# Nanobody substitutions against a FeoA-like domain

The nanobody covers a surface where the target's strands and loops meet neighbouring helices, with hydrophobic side chains in the middle and charged ones around them. The target is a ferrous iron transporter FeoA-like domain-containing protein. All structures here are predicted, and every outcome is computed from them rather than measured.

Target sequence: MSLYDLNLGEKAIIKYINGDDKLTKRLLALGCIEGTEIELKRIAPLGDPIIVNLRGFDLAIRKKDAKNIFLAV

Starting nanobody: EVQLLESGGGEVQPGGSLRLSCAASGFTFSDYIMSWYRQAPGKQREWVSTIFPGGFAVYAESVKGRFTISRDNAKNTLYLQMSSLRAEDTAVYYCAAVGRDFGIFMFSPPKDYDYWGQGTLVTVKP

This is the structural model for those sequences.
Amino acid sequence: MSLYDLNLGEKAIIKYINGDDKLTKRLLALGCIEGTEIELKRIAPLGDPIIVNLRGFDLAIRKKDAKNIFLAV
Amino acid sequence: EVQLLESGGGEVQPGGSLRLSCAASGFTFSDYIMSWYRQAPGKQREWVSTIFPGGFAVYAESVKGRFTISRDNAKNTLYLQMSSLRAEDTAVYYCAAVGRDFGIFMFSPPKDYDYWGQGTLVTVKP
Repeated sequence: MSLYDLNLGEKAIIKYINGDDKLTKRLLALGCIEGTEIELKRIAPLGDPIIVNLRGFDLAIRKKDAKNIFLAV
Repeated sequence: EVQLLESGGGEVQPGGSLRLSCAASGFTFSDYIMSWYRQAPGKQREWVSTIFPGGFAVYAESVKGRFTISRDNAKNTLYLQMSSLRAEDTAVYYCAAVGRDFGIFMFSPPKDYDYWGQGTLVTVKP
């Protein structure tokens, strides 16, 4: 289950990230690691980007990058 | 040369309204994510609102329902309609721009922006 599959208003725990080194390094710099809670706040009308809250920070994430962030069920 | 020039600031009574404008030049405005930030004396720059190229808008909780961000791509102009103004809205207001393909984009702190304006002062009287 990826972040993009999360429902609006739901929270989940990041399990792992299956992305390129740039995405992974960016997320680590934000403190986004396995075990971090993430909440889906908004979805743009066309499904891209999504707005999430992570460690109290609001982030915009592209659909393609959200599909590479995997969640604990 | 890229320029972002804010205007429309001034003094207003509590409960009043102002409309800020940000005239943009030197880049393809319609492709950029545009934001408003504000900075009160002695405080860090605070995110107010962002509008994406397709018109999707998001707001800080403190301004939701009172402020409306908009853009006119034909005029290369970003707007902030402010209403129900309060003393805590007193600040210098800045527009900012960041290009597409942002990957992950953080609203606060504002580290990812390509361009910033010089600011326009809004004063809400006590």

Numbering is sequential along each chain, with no antibody scheme, and residues belong to the binder unless marked as the target's.

In the starting design, CDR3 runs along a target strand, with G103 and F105 forming backbone hydrogen bonds to target R62 and A60. I104 and M106 reach the helix carrying target L23, R26, L27 and L30, while D101 and D112 form salt bridges with target K64 and R26. CDR2 lays F52 on target P49 and A60, and F56 on target R42 to P45 and I51. Each trial modifies the running best, initially this design, and only improvements are carried forward.

Trial 1. F105L with D112W is expected to enhance affinity and becomes the running best. L105 keeps the backbone bond to target A60 without the ring's packing. W112 exchanges a salt bridge for packing against target R26 and L30, suggesting that this helix face suits a broad nonpolar side chain. Elsewhere, D101 and F102 gain backbone hydrogen bonds to target K22 and R26, and F107 reaches target A60.

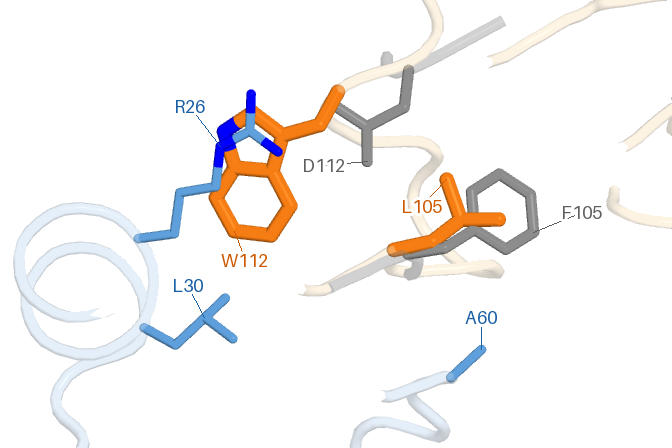
F105L and D112W beside target R26, L30 and A60, with old side chains gray, new ones orange and target residues blue. The close-ups each come from a single predicted structure, whose polar contacts are dashed; the text counts only contacts that most of the models share.

Trial 2. G103H with I104V raises computed binding, and both are kept. H103 preserves the backbone pairing with target R62, adds packing against target D20, K22 and D65, and hydrogen-bonds to that D65. V104 trades target L27 for L23 and makes a backbone hydrogen bond to target R26, while D101 loses its bond to target K22. Histidine plausibly fills polar space that glycine leaves empty, though its effect is not isolated.

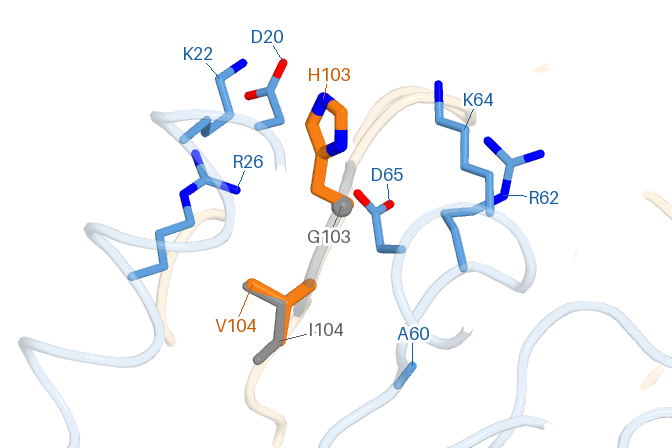
G103H and I104V near target D20, K22, R26, R62 and D65.

Trial 3. D101S with F102N is predicted to be very damaging, and no reliable complex emerges. Serine lacks the charge that pairs D101 with target K64, and asparagine lacks the ring that F102 sets against target A60, I61 and R62. Either loss could be responsible.

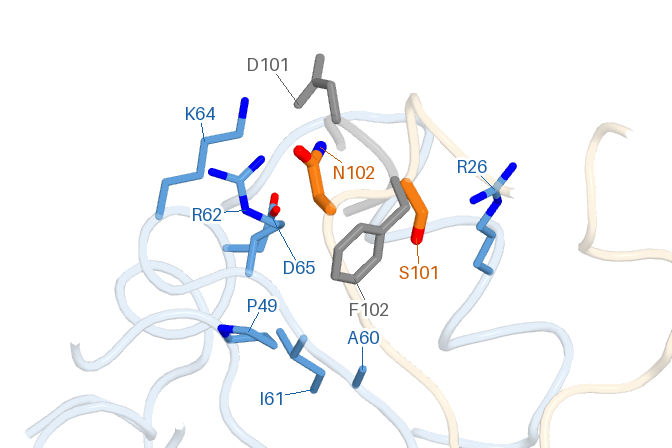
D101S and F102N laid onto the earlier design's pose, near target A60, I61, R62 and K64.

Trial 4. With F52P, R100G and M106L, the design is far less likely to bind, by the model, and its placement is uncertain. In the running best, F52 covers target P49 and A60, R100 has a backbone hydrogen bond to target R62, and M106 lies among target L30, F57 and L59. Losing the ring or introducing a branched side chain may spoil the fit.

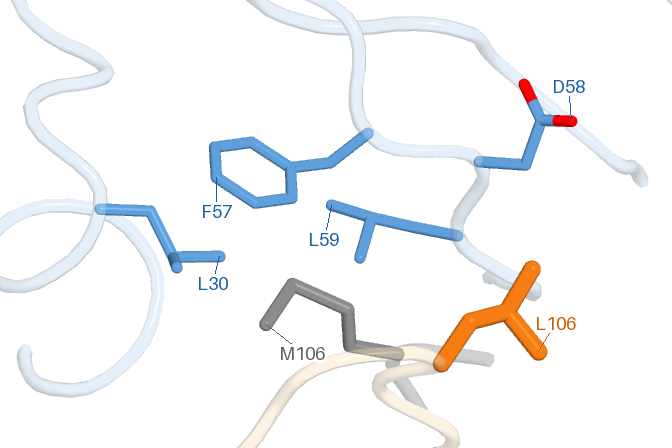
M106L with target L30, F57, D58 and L59.

Trial 5. F56W with D101Q is expected to reduce affinity sharply, leaving no dependable binding geometry. Tryptophan may be too large for the place F56 occupies against target R42, A44, P45 and I51, and neutral glutamine cannot keep the salt bridge to target K64.

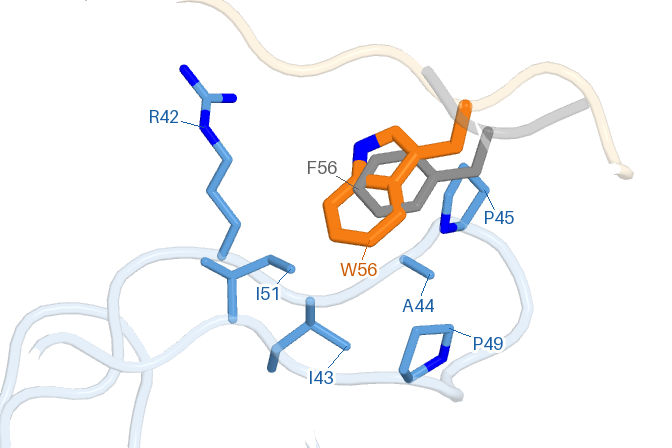
F56W beside target R42, A44, P45 and I51.

Trial 6. H103K with F107Y sends computed binding far down, without a trustworthy pose. Lysine puts a positive charge near target K22 and may not reproduce histidine's hydrogen bond to target D65. Tyrosine adds a hydroxyl to a ring resting on target I51, D58 and A60, where it may lack a partner.

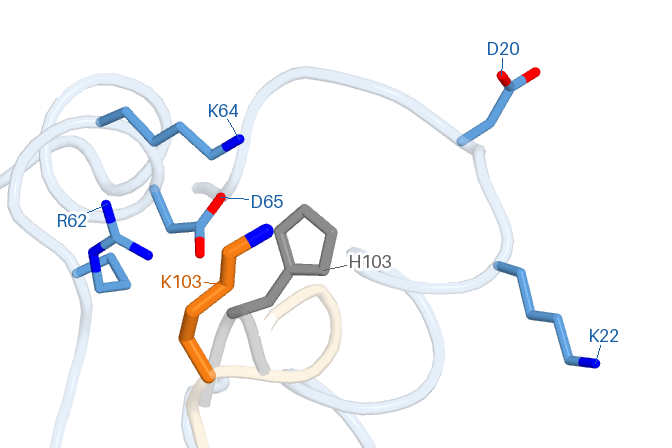
H103K among target D20, K22, R62, K64 and D65.

Trial 7. F56Y with R100L is predicted to be strongly damaging. Y56 still touches target A44 and P45 but loses target R42 and I51, perhaps because the hydroxyl displaces the ring. L100 retains the backbone bond to target R62. Farther away, the D101 salt bridge disappears and V104 leaves target L23.

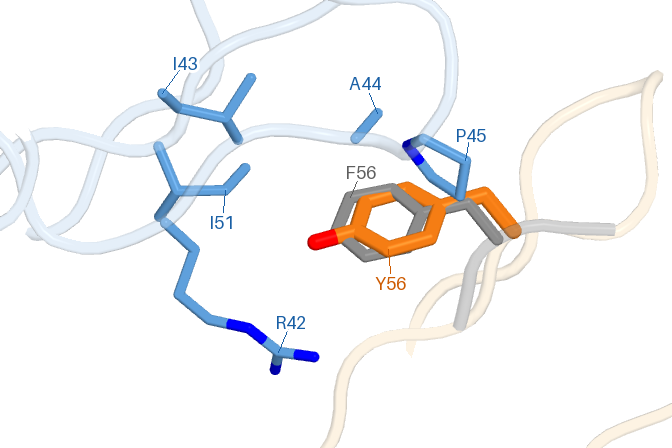
F56Y near target R42, A44, P45 and I51.

Trial 8. M106Y with F107K makes binding much less likely, by the model, which finds no convincing arrangement. Tyrosine may crowd the space methionine fills between target L30, F57 and L59. Lysine replaces a ring with a charged chain over nonpolar target I51 and A60, probably a poor match.

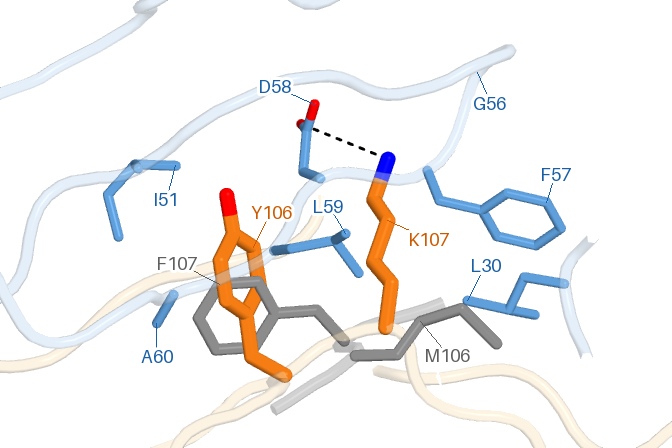
M106Y and F107K with target L30, I51, F57, L59 and A60.

Trial 9. R100E, F102D and H103R together are expected to reduce affinity greatly, and the complex cannot be placed with confidence. Aspartate offers a charge where F102 packs against target A60, I61 and R62, while arginine may fit poorly beside target K22. The three charge changes cannot be separated.

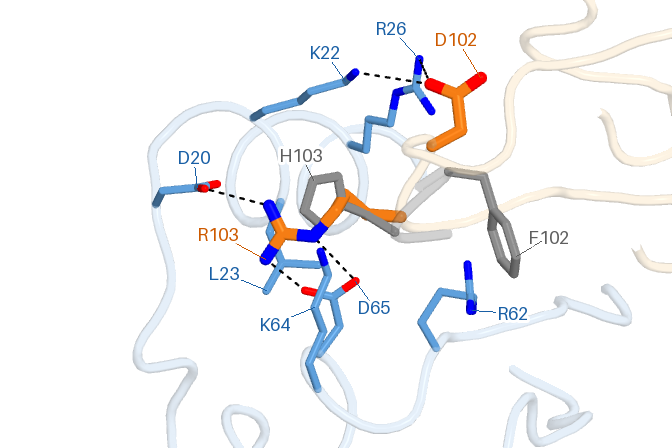
F102D and H103R near target D20, K22, R26, R62 and D65.

Trial 10. A57T with V58L is predicted to be advantageous, and the pair joins the running best. Binder position 57 only grazes target R42, before and after. Binder position 58 moves its packing from target R42 to I51, so the longer leucine may help by extending the hydrophobic cluster that F56 and F107 form there.

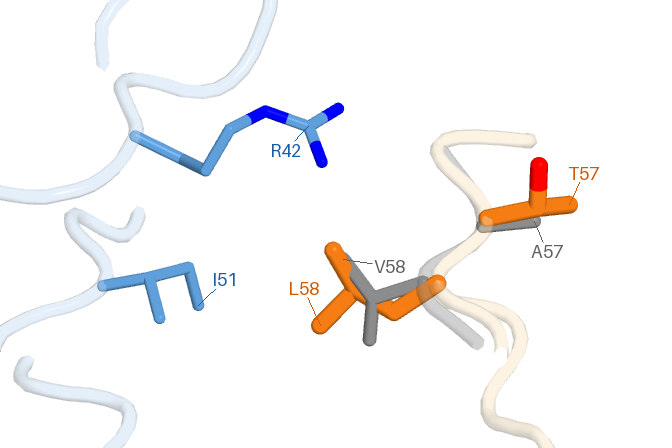
A57T and V58L beside target R42 and I51.

Trial 11. With F107Y and P109G, computed binding goes down. Y107 stays against target I51, D58 and L59, but loses target A60 and the backbone pairing with target D58. G109 gives up proline's contact with target F57. F102 and V104 also lose contacts with target R26, and V104 shifts from target L23 to L27, consistent with a loosened loop.

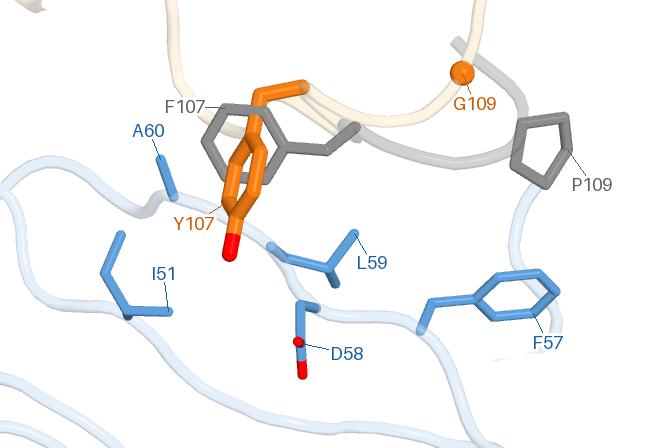
F107Y and P109G with target I51, F57, D58, L59 and A60.

Trial 12. F102M with F107Y is predicted to be severely damaging and yields no credible pose. Methionine is hydrophobic but may not replace a flat ring against target P49, A60, I61 and R62. F107Y also appears in trials 6 and 11, which casts suspicion on it without isolating it.

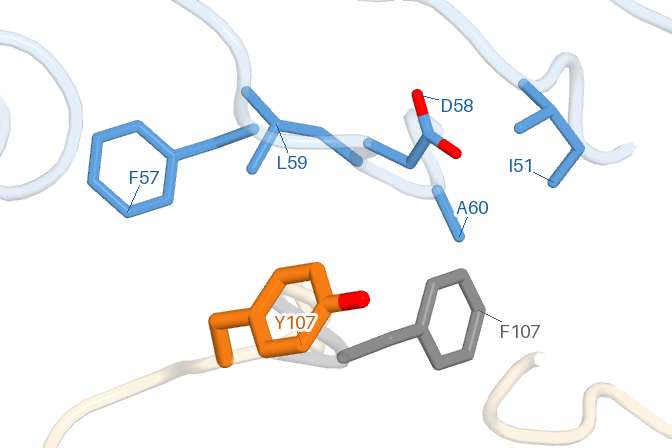
F107Y near target I51, D58, L59 and A60.

Trial 13. F102V with H103R leaves the design far less likely to bind, by the model, with no settled position on the target. Valine is probably too short to span the surface under F102, and arginine may be too long for histidine's place among target D20, K22 and D65.

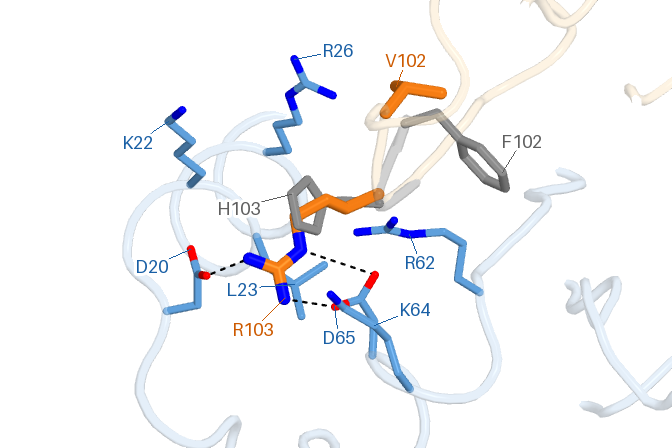
F102V and H103R beside target D20, K22, R26, R62 and D65.

Trial 14. F102D with F107D makes computed binding fall steeply, and the pose is unreliable. Both rings normally cover target A60 and its neighbours. Carboxylates would likely be costly to bury there, and D107 may also be repelled by target D58.

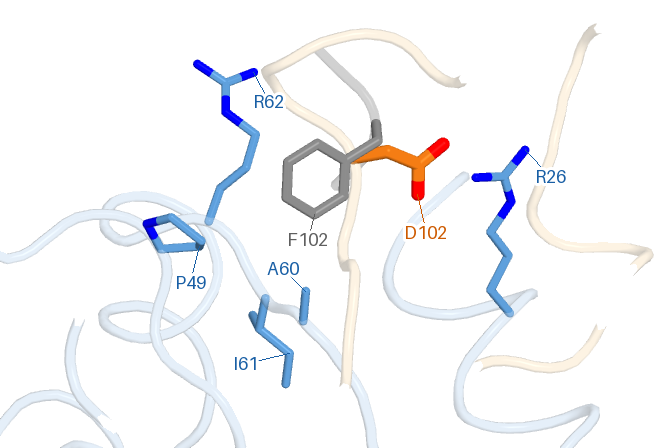
F102D laid onto the earlier design's pose, near target P49, A60, I61 and R62.

Trial 15. I33V, R100G and V104I are expected to enhance affinity, and all are carried forward. Position 33, in CDR1, has no persistent target contact in either form. G100 keeps the backbone bond to target R62, so arginine appears dispensable, and R100G alone is unlikely to explain trial 4. The restored I104 gains target L27 while giving up target L23 and L59. These contacts do not clearly explain the gain.

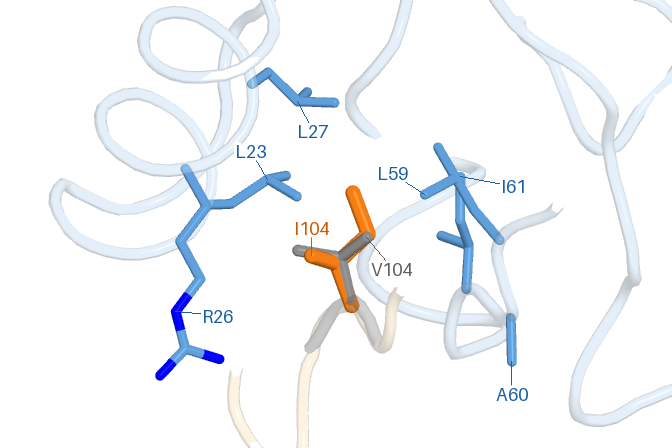
V104I among target L23, R26, L27, L59 and I61.

Trial 16. F56R with S108D is expected to reduce affinity heavily, and no well-defined complex is predicted. Arginine removes the ring from target A44, P45 and I51 and may repel target R42. S108 only brushes target F57, so its contacts say little about the aspartate's part.

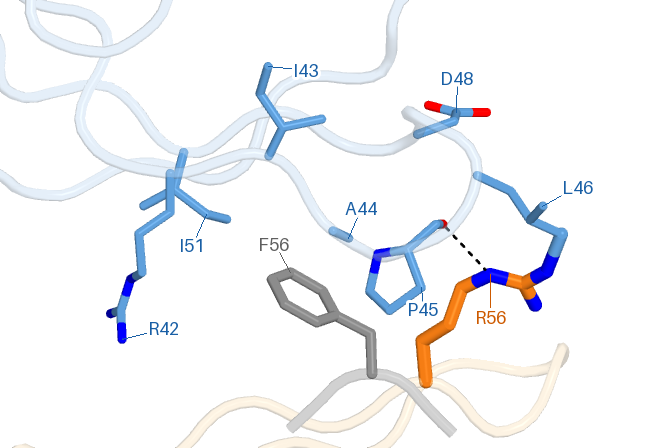
F56R with target R42, A44, P45 and I51.

Trial 17. F52W, G100P and F102S are predicted to be highly damaging. W52 adds target I51 to its contacts, and P100 retains the backbone bond to target R62. S102 hydrogen-bonds to target R26 but abandons target P49, A60 and R62. F56 trades target R42 for P49, and H103 gains target D20 and L23. The new contacts may fail to offset the missing F102 ring, though tryptophan or proline could also strain the loops.

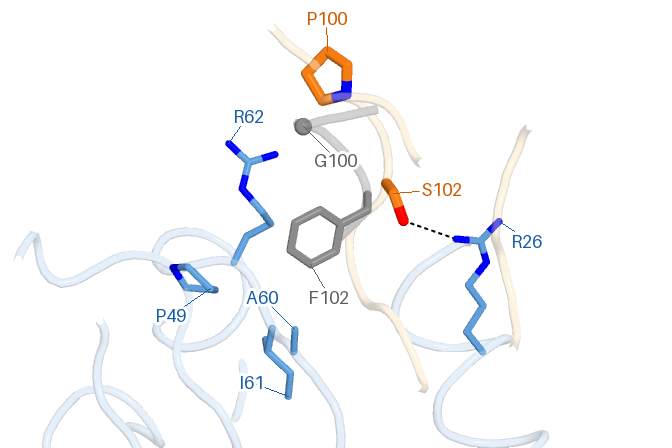
G100P and F102S near target R26, P49, A60 and R62.

Trial 18. With F107Q and S108G, computed binding goes down a long way. Q107 keeps both packing and backbone pairing with target D58 but loses target I51, L59 and A60. Neither G108 nor P109 now holds contact with target F57. Backbone pairing seems insufficient without the surrounding hydrophobic packing.

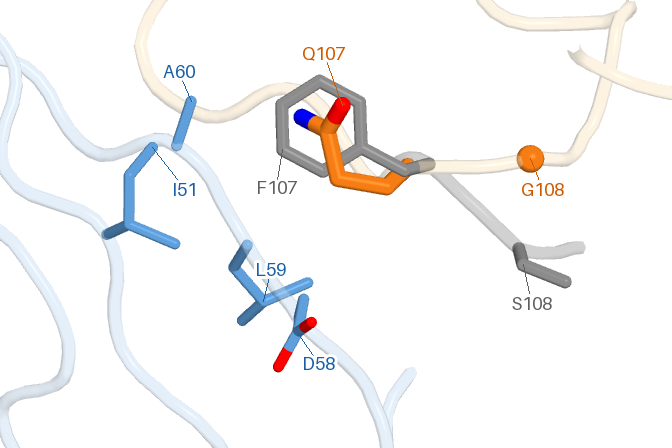
F107Q and S108G beside target I51, D58, L59 and A60.

Trial 19. L58E with I104L is less likely to bind, by the model. E58 leaves target I51 to pack against target R42 and form a salt bridge with it. L104 keeps isoleucine's partners and adds target L23. The salt bridge may be worth less than the hydrophobic contact it replaces, and F107 also loses target L59.

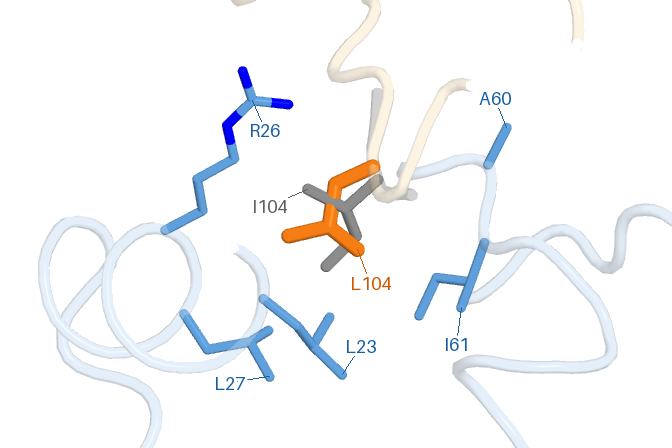
I104L among target L23, R26, L27 and I61.

The overall best is the design from trial 15, which carries I33V, A57T, V58L, R100G, G103H, F105L and D112W, with position 104 back at isoleucine. By the model, it is far more likely to bind than the starting design, and its interface is confidently predicted.

Final nanobody: EVQLLESGGGEVQPGGSLRLSCAASGFTFSDYVMSWYRQAPGKQREWVSTIFPGGFTLYAESVKGRFTISRDNAKNTLYLQMSSLRAEDTAVYYCAAVGGDFHILMFSPPKWYDYWGQGTLVTVKP

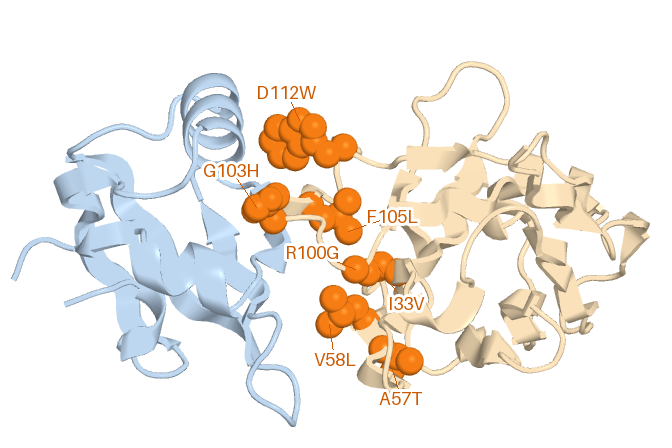
The whole final complex, with the target pale blue, the binder pale orange and side chains that differ from the start as orange spheres.

For this target, the predictions favor a CDR3 whose backbone pairs with target R62, A60 and D58 through binder positions 103, 105 and 107, surrounded by well-fitted hydrophobic side chains. Phenylalanines at 52, 56, 102 and 107 cover the surface around target P45, P49, I51 and A60, with L58 alongside. Isoleucine or valine at 104, methionine at 106 and tryptophan at 112 meet the target helix, and P109 rests on target F57. At the polar edge, histidine at 103 suits target D65, while position 100 appears to need only its backbone.

The predictions disfavor replacing those four phenylalanines, even with the tyrosines and tryptophans tried, and placing charges on the hydrophobic patch. They also disfavor variants with lysine or arginine at 103, or without M106 or D101, although the D101 salt bridge is not evident in the final complex. Because every trial combines substitutions, each single-position preference remains an inference.